# Mutations in an antibody Fv modeled against the chaperone Tir

The target was the molecular chaperone Tir from Trinickia.

Target sequence: MANPHYERVLTELSRVLGFTDTHALATGGRIKAGDHIITFIHDEEIDQHHVSVYVDLGKPSSNEKRAFELLLKINFELDASGRGTLSLHPETGHAFYSFKYPLNDVASGQSLLDNLARAVADVAVEGAAAAA

Starting Fv, numbered sequentially along the heavy (H:) and light (L:) chains: VH: QVQLQQSAAELARPGASVKMSCKASGYDFTTGGMHWVKQRPGQGLEWIGYIRPANGNTEYNQNFKDKTTLTADKSSSTAYMQLNSLTSEDSAVYYCARPGFIISLGYWGQGTLVTVSA VL: DIVLTQSPASLAVSLGQRATISCRASESVTDGNITFLNWFQQTPGQPPKLLIYGGSNLGSGVPARFSGSGSGTDFSLNIHPMEEDDTAMYFCQQDRGNRWTFGGGTKLEIK

Computed backbone of the complex, before any changes:
């Protein structure tokens, strides 16, 4: 069973963002927020209680050893503080920051947007985006 | 509340260099990139490039790569653009700009006029 | 880089009528359900102001008489009803990959 809050929260987020089609994100959408492509994934077979939010941080610099070392060090700090996870996309090689947002009665489109804005403004996440 | 305040107009001679500033306020300067755009009088808009203030990484329009240098100072929340080897073709208004995190709230500076005359 | 071609270069429209401006991209600016095509208004002496983002979404504080449509490579800005304050230059812009290009602009005037 799909979580009933998934469609509600994503529709609310679409409304806050000013989309003319307020159902676009709930039907499998991505957004561009500032300089980042954001993907929302809800897989009820894996985790029916959350939506996973993926922030595309871009391709790391051609100095890969330094870039990957920095990404791993920042990921340690993020994990220690319980925030989110850094990873590399297996096909594109882009770095991603991901976090889970709980789908419950108090969840809202505005709250999801606030969490996303906080994630993008995180100095550790921005350092990862800047890994060169 | 996000504001991009650009430096005053510049009058310069051919062959000189000018450096202009874009001071950001109302948000964390190290989040996202700062874009720069040229507009000659009565002409369209040309994208110059952008800088990521967090690490100073830049991307340039090929046509501006040898003309411009983009830098940023995190401590003062200020982005800079230097134009080198000025010619009359460089006389224009130069804007700094960034998309908002909510892209519907895009932000532009007021522009810096550069006039190159003999 | 993606070239944007606007038409017409200038347009005169009577008050209350419909203005339509076209923008064609040299390659697709749509990737899945994301459209990287935006529209800006610029009055003399002012910086550009965002009107439409993502092909069809209104920018903050933009009145509903402005609308955007299209996908892939072909896009339109529509203004109806035309009002006196709408006299301005209009530019399409794409931001795919955070590299910007602009259309050549359309001067819109009251007829």
């Amino acid at each position: 069973m799909a979580n009933p809050h998934y469609e509600r929260v994503l529709t609310e987020l679409s409304r806050v963002l000013g989309f003319t089609d307020t159902h676009a994100l709930a039907t499998g959408g991505r957004i561009k927020a500032g300089d980042h492509i954001i993907t929302f994934i809800h897989d009820e077979e894996i985790d029916q209680h959350h939506v996973s939010v993926y922030v595309d941080l871009g391709k790391p610099s051609s100095n890969e050893k330094r870039a990957f070392e920095l990404l791993l060090k920042i990921n340690f700090e993020l994990d220690a503080s319980g925030r989110g996870t850094l990873s590399l996309h297996p096909e594109t090689g882009h770095a991603f920051y991901s976090f889970k947002y709980p789908l419950n009665d108090v969840a809202s489109g505005q709250s999801l947007l606030d969490n996303l804005a906080r994630a993008v403004a995180d100095v550790a996440v921005e350092g990862a985006a800047a890994a060169a | 509340q996000v504001q991009l305040q650009q430096s005053a107009a510049e009058l310069a001679r051919p062959g000189a260099s000018v450096k202009m500033s874009c001071k950001a306020s109302g948000y964390d300067f190290t989040t996202g990139g700062m874009h720069w755009v040229k507009q000659r009088p009565g002409q369209g808009l040309e994208w110059i490039g952008y800088i990521r203030p967090a690490n100073g990484n830049t991307e340039y329009n090929q046509n501006f790569k040898d003309k411009t240098t983009l830098t940023a100072d995190k401590s003062s929340s200020t982005a800079y653009m230097q134009l080198n080897s000025l010619t009359s073709e460089d006389s224009a208004v130069y804007y700094c700009a960034r998309p908002g995190f909510i892209i519907s709230l895009g932000y532009w500076g007021q522009g810096t006029l550069v006039t190159v005359s003999a | 880089d993606i070239v944007l071609t606007q038409s017409p270069a200038s347009l005169a429209v009577s008050l209350g009528q419909r203005a339509t401006i076209s923008c064609r991209a040299s390659e697709s600016v749509t990737d899945g359900n994301i459209t990287f095509l935006n529209w800006f208004q610029q009055t003399p002496g002012q910086p550009p102001k965002l009107l439409i983002y993502g092909g069809s979404n209104l920018g903050s504080g933009v009145p509903a008489r402005f609308s955007g449509s299209g996908s892939g490579t072909d896009f339109s800005l529509n203004i109806h009803p035309m009002e006196e304050d709408d006299t301005a230059m209009y530019f399409c812009q794409q931001d795919r990959g955070n590299r910007w290009t602009f259309g050549g602009g359309t001067k819109l005037e009251i007829k």

All structures and binding effects were computed, and none was tested experimentally.

## The heavy-chain loops and flanking light-chain contacts

Round 1 mutated H:Gly33 to Glu and L:Asn57 to Tyr. The glycine backbone had hydrogen-bonded to Asp35 (target residues carry no prefix), while the asparagine lay against Phe19 and bonded to the Thr20 backbone. The variant was predicted to be a far worse binder. No reliable pose emerged, though glutamate beside Asp35 could have caused crowding and repulsion.

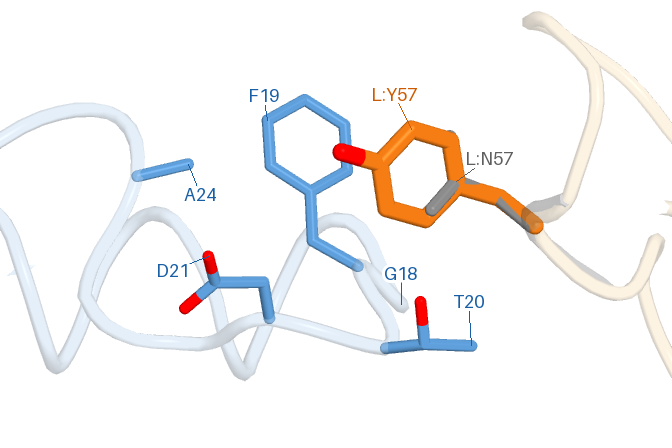
L:Asn57 to Tyr overlaid on the earlier pose, with the old side chain gray, the new orange, and target Gly18, Phe19, Thr20, Asp21 and Ala24 blue. Dashes in these pictures mark polar contacts in a single prediction; the text goes by what most predictions agree on, which may be fewer bonds.

Round 2 changed H:Arg52, which had no stable target contact, to Lys. The mutation appeared beneficial to predicted binding, and the variant became the template, the design on which further mutations were made. The lysine bonded to the Leu57 backbone, perhaps because its compact amine fitted better than a broad guanidinium. H:Ile103 also gained contacts with Phe19 and Ala33, while H:Ile102 left Leu17.

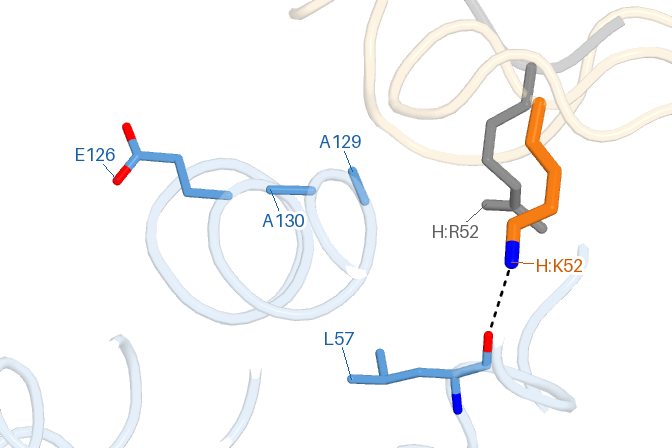
H:Arg52 to Lys near Leu57, Glu126, Ala129 and Ala130.

Round 3 shortened H:Ile102, now without a steady partner, to Val. The modeled interaction was undermined, and the template was kept. Valine reached Leu17, but H:Ile103 lost Ala33 and H:Thr31 traded Val120 for Ala124, possibly offsetting that gain.

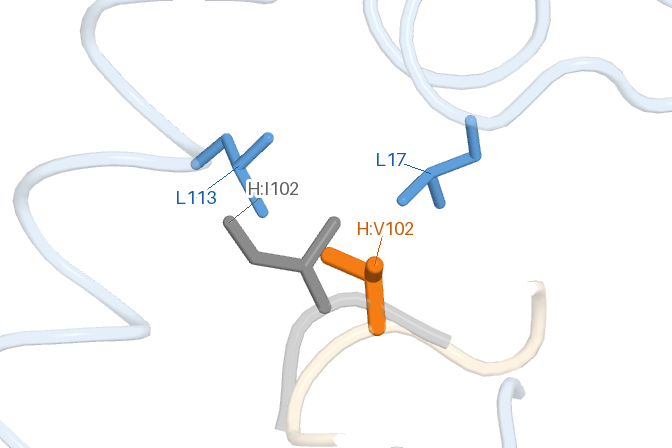
H:Ile102 to Val near Leu17 and Leu113.

Round 4 mutated H:Gly32, which grazed Asp35, and H:Gly100, which shared a backbone hydrogen bond with Gly34, both to Ser. The pair was predicted to disfavor complex formation strongly. No dependable pose was found; one or both sites may have lacked room for a side chain.

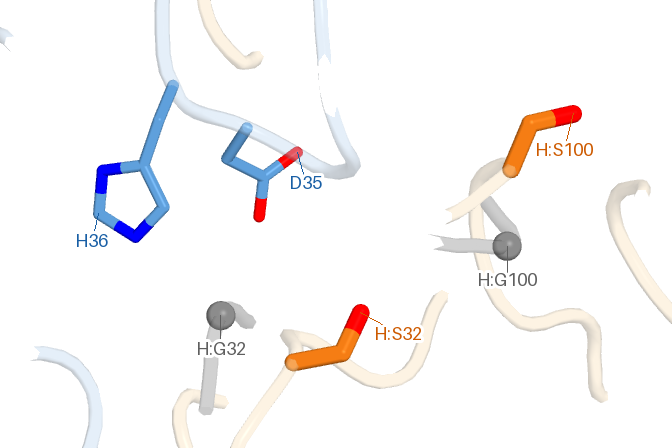
H:Gly100 to Ser and H:Gly32 to Ser near Asp35 and His36.

Round 5 combined H:Lys52 to Met, H:Phe101 to Ile and L:Asp95 to Glu. The lysine had bonded to Leu57, the phenylalanine had nestled among Ala33, Leu116, Ala117 and Val120, and the aspartate had formed a salt bridge with Lys32. Grafting these mutations onto the template loosened its predicted grip. Glutamate kept the bridge, but methionine exchanged the Leu57 bond for contact with Asp35, and isoleucine made only a backbone bond to Gly34. The lost aromatic packing was one plausible cause.

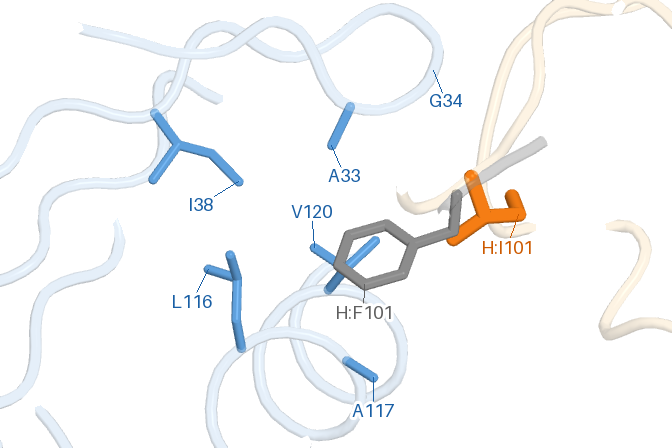
H:Phe101 to Ile near Ala33, Gly34, Leu116, Ala117 and Val120.

Round 6 changed H:His35, hydrogen-bonded to Asp35, to Lys, and H:Asn55, resting on Ala129, to Met. Swapped into the template, they severely impaired computed binding. Without a trustworthy pose, the cause remained unclear.

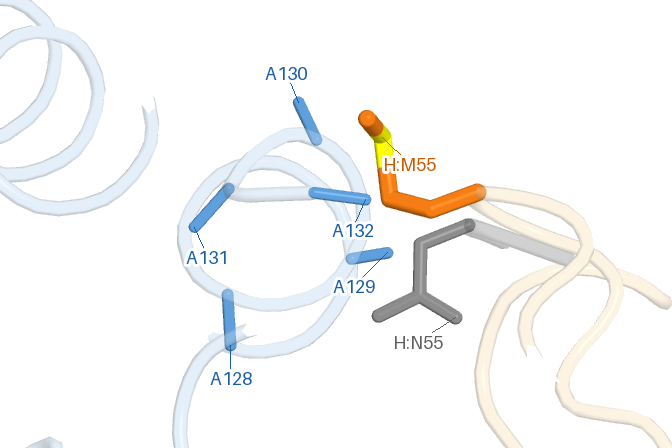
H:Asn55 to Met overlaid on the earlier pose, near Ala128 through Ala132.

## The Thr20 loop and CDR-H3

Round 7 mutated H:Thr30, which had no lasting contact, to Met, and L:Ser56, which brushed Thr20, to Asn. The result was predicted to be a better binder and became the template. L:Asn56 hydrogen-bonded to Thr20 through its backbone, while methionine only grazed Ala124 and H:Ile103 lost its contacts. The new bond may have helped, but neither mutation was tried alone.

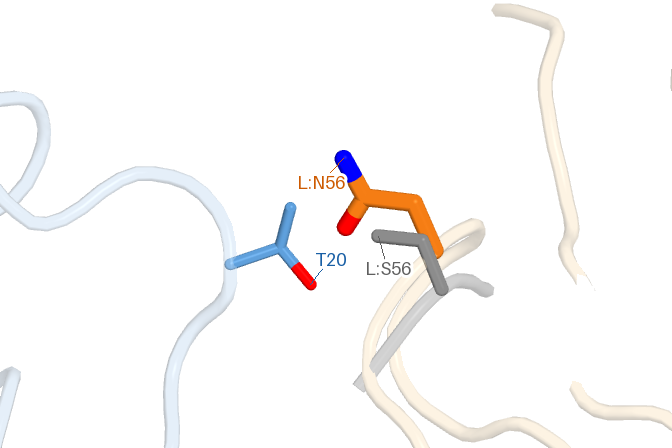
L:Ser56 to Asn near Thr20.

Round 8 changed H:Ile102, then against Leu113, to Val, and H:Ile103, then without steady contact, to Gln. The pair appeared inconsequential for modeled binding and was not retained. Valine met Leu17 and Phe19, and glutamine found no partner. The loss of hydrogen bonds to Gly34, Asp35 and Leu57 may have canceled any gain.

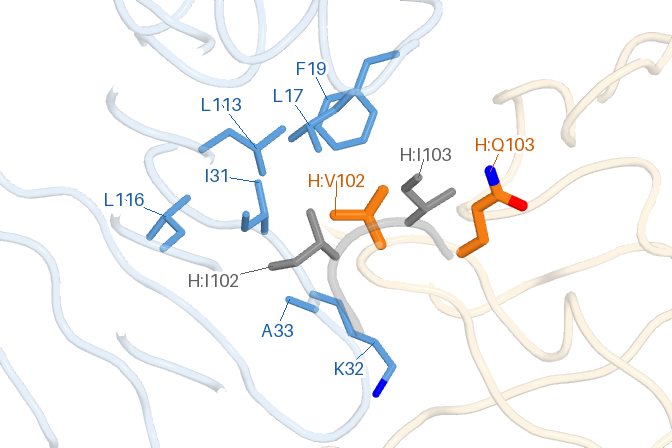
H:Ile102 to Val and H:Ile103 to Gln near Leu17, Phe19, Lys32 and Leu113.

Round 9 repeated both mutations and added H:Gly106 to Asp, at a site with no regular target contact. The predicted interaction was reinforced, and all three entered the template. Valine touched Leu17, glutamine lay along Lys32, H:Tyr50 met Asp35, and H:Asn57 bonded to the Lys59 and Pro60 backbones. Comparison with round 8 implicated the aspartate in this background. It made no steady contact itself, so it may have acted through loop shape.

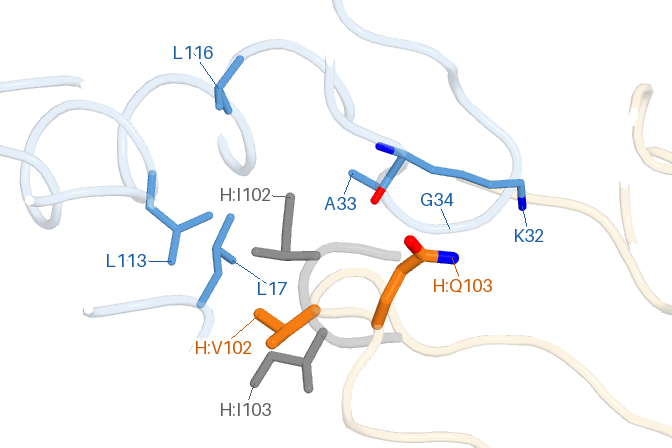
H:Ile102 to Val and H:Ile103 to Gln near Leu17, Lys32, Ala33 and Leu113.

## The Lys32 strand and its surroundings

Round 10 mutated H:Phe101 to Leu and L:Asp95 to Asn. The ring had covered Ala33, Leu113, Leu116, Ala117 and Val120, and the aspartate had paired with Lys32. The combination was expected to disfavor complex formation sharply. No pose could be assigned with confidence, but reduced hydrophobic bulk and the lost charge were both plausible causes.

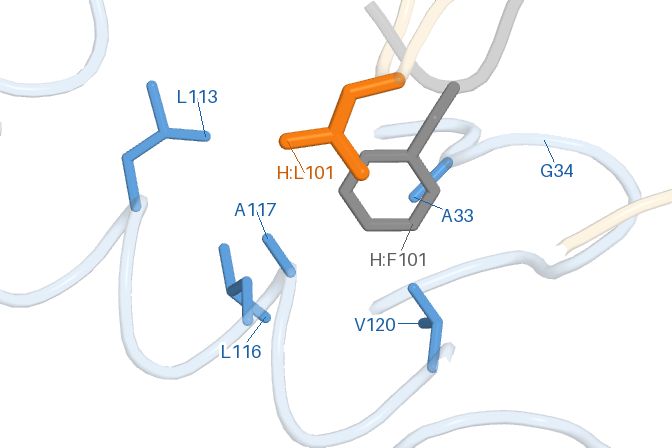
H:Phe101 to Leu near Ala33, Leu113, Leu116, Ala117 and Val120.

Round 11 changed L:Ile34, which touched Arg30, Ile31 and Ile37, to Ser, and L:Phe36, which touched Lys32 and Ile37, to Leu. Introducing them weakened the template's modeled hold. Leucine kept both partners but serine kept only Arg30, suggesting poorer nonpolar coverage of the strands. The hydrogen bonds from H:His35 and H:Asn57 also disappeared.

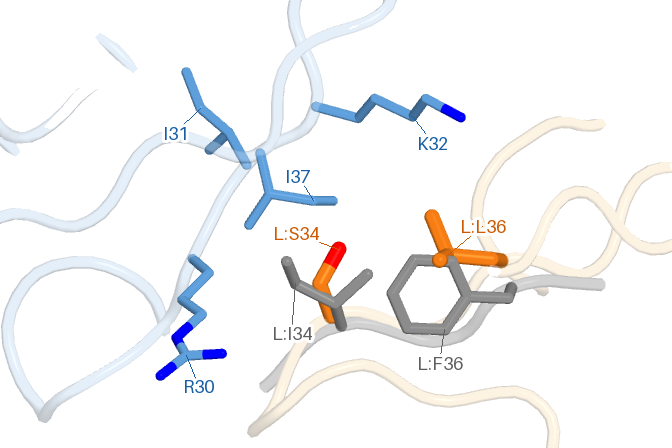
L:Ile34 to Ser and L:Phe36 to Leu near Arg30, Ile31, Lys32 and Ile37.

Round 12 combined H:Leu105 to Phe, L:Thr35 to Ile and L:Gly59 to Ala, all at sites lacking stable contacts. Placed in the template, they scarcely altered predicted binding and were dropped. The new residues also stayed clear of the target, probably explaining the tolerance.

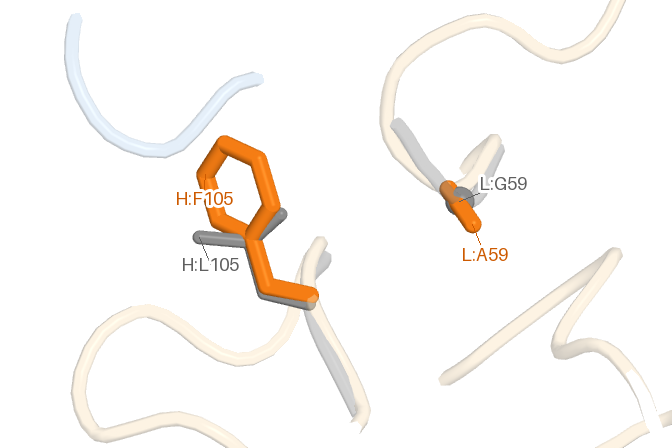
H:Leu105 to Phe and L:Gly59 to Ala, with no target residue close enough to draw.

## The Gly34 turn and the outer loops

Round 13 mutated H:Gly100, the backbone partner of Gly34, to Thr. The prediction was a worse binder. That bond survived, although H:Tyr50 lost Asp35. Together with round 4, this suggested that glycine's small size or flexibility suited the site.

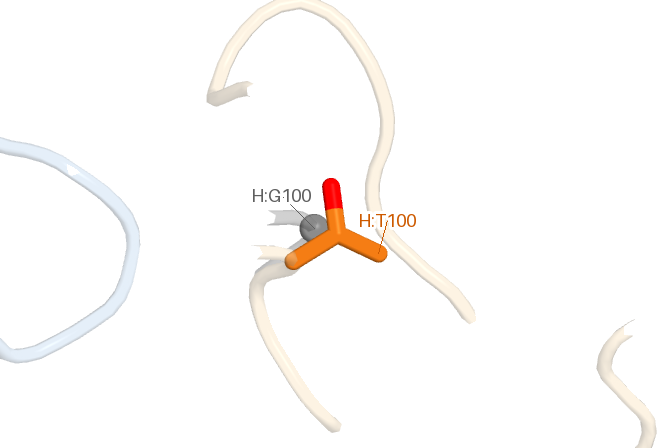
H:Gly100 to Thr, with no target residue close enough to draw.

Round 14 changed H:Pro99, which sat against Gly34 and Asp35, to Gln. This appeared highly detrimental to computed binding. Glutamine bonded to the Gly34 backbone, but the pose shifted: H:His35 and H:Tyr50 lost Asp35, and H:Lys52 left Leu57 to pair with Asp35. Proline's rigidity had probably kept the loop in register.

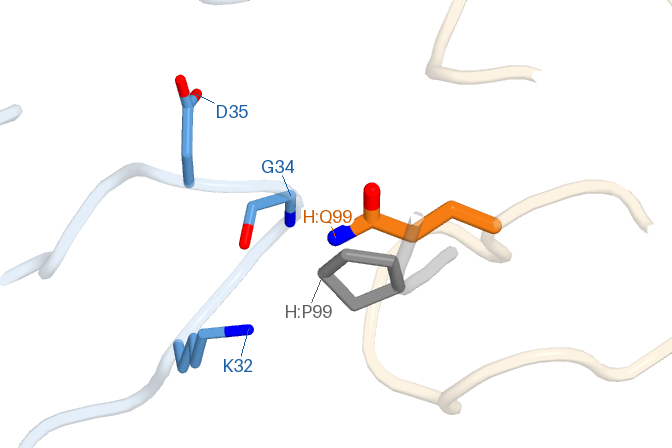
H:Pro99 to Gln near Lys32, Gly34 and Asp35.

Round 15 combined H:Asn55 to Asp, L:Asn56 to Gly and L:Asn57 to Ala. The first had bonded to the Ala132 backbone and the others to Thr20, with L:Asn57 also covering Phe19. The predicted interaction was greatly undermined. Aspartate and glycine made no stable contacts, and alanine merely skimmed Gly18 and Phe19. The lost hydrogen bonds probably mattered, though their contributions were not separated.

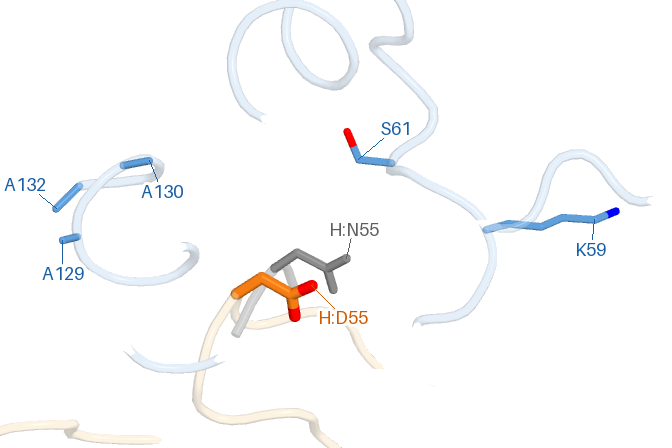
H:Asn55 to Asp near Lys59, Ser61, Ala129 and Ala132.

Round 16 returned to the Gly34 and Asp35 contact, mutating H:Pro99 to Asp. In the model, this disfavored complex formation. Aspartate still touched Gly34, but the pose moved and the H:His35, H:Tyr50 and H:Lys52 contacts changed as in round 14, again suggesting a structural role for proline.

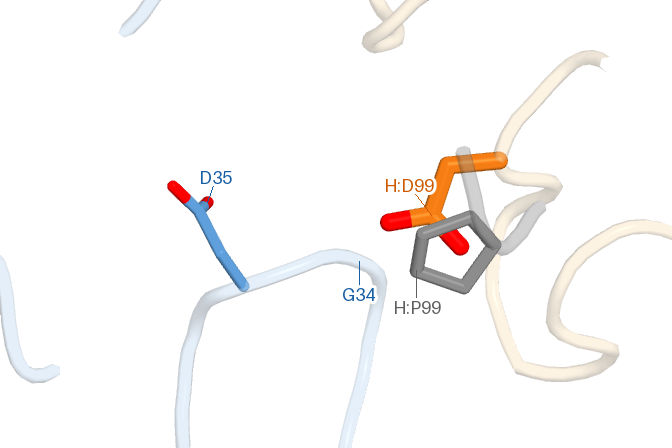
H:Pro99 to Asp near Gly34 and Asp35.

Round 17 mutated H:Lys52 to Asn, L:Asn33 to Tyr and L:Asp95 to Glu. These residues had engaged the Leu57 backbone, the Arg30 backbone and Lys32, respectively. Adding the mutations to the template loosened its predicted grip. Tyrosine kept the packing against Gly28 and Arg30, and glutamate kept the salt bridge, but both bonds to the target backbone vanished, a likely cost. H:Asn52 was perhaps too short to reach Leu57.

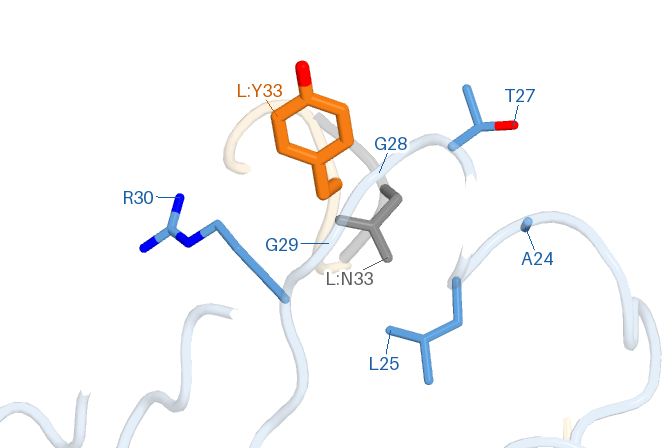
L:Asn33 to Tyr near Leu25, Gly28, Gly29 and Arg30.

## The whole interface

The best design came from round 9 and was predicted to bind far better than the starting Fv. It carried H:Thr30 to Met, H:Arg52 to Lys, H:Ile102 to Val, H:Ile103 to Gln, H:Gly106 to Asp and L:Ser56 to Asn.

Final sequence: VH: QVQLQQSAAELARPGASVKMSCKASGYDFMTGGMHWVKQRPGQGLEWIGYIKPANGNTEYNQNFKDKTTLTADKSSSTAYMQLNSLTSEDSAVYYCARPGFVQSLDYWGQGTLVTVSA VL: DIVLTQSPASLAVSLGQRATISCRASESVTDGNITFLNWFQQTPGQPPKLLIYGGNNLGSGVPARFSGSGSGTDFSLNIHPMEEDDTAMYFCQQDRGNRWTFGGGTKLEIK

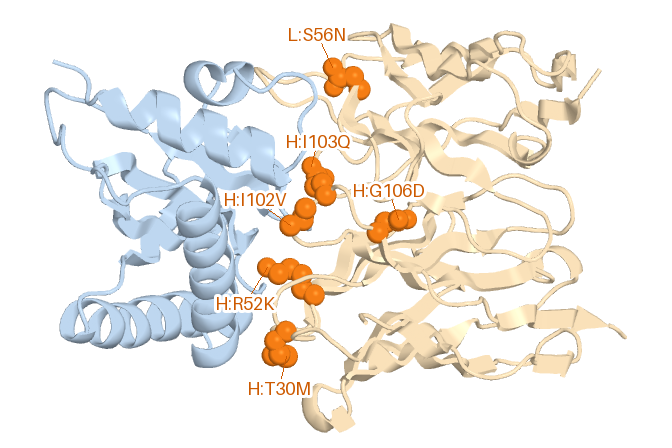
The final complex, with the target pale blue, the binder pale orange and side chains that differ from the start as orange spheres.

The predictions favored a close fit around the target's Gly34 and Asp35, with rigid H:Pro99 and small H:Gly100, and a long hydrogen-bond donor, H:Lys52, reaching the Leu57 backbone. They also favored H:Asp106 alongside H:Val102 and H:Gln103, although it lay outside the contact surface.

Combined mutations gave less direct support for aromatic H:Phe101 on the hydrophobic helix face, nonpolar L:Ile34 and L:Phe36 over Ile37, and acidic L:Asp95 opposite Lys32. The same applied to H:Gly33 and H:His35 at Asp35, and to hydrogen-bonding H:Asn55, L:Asn33, L:Asn56 and L:Asn57 around the rim. The predictions argued against enlarging the glycines near the turn, replacing the proline with a polar residue, shrinking the main hydrophobic anchors or giving up hydrogen bonds to the target backbone.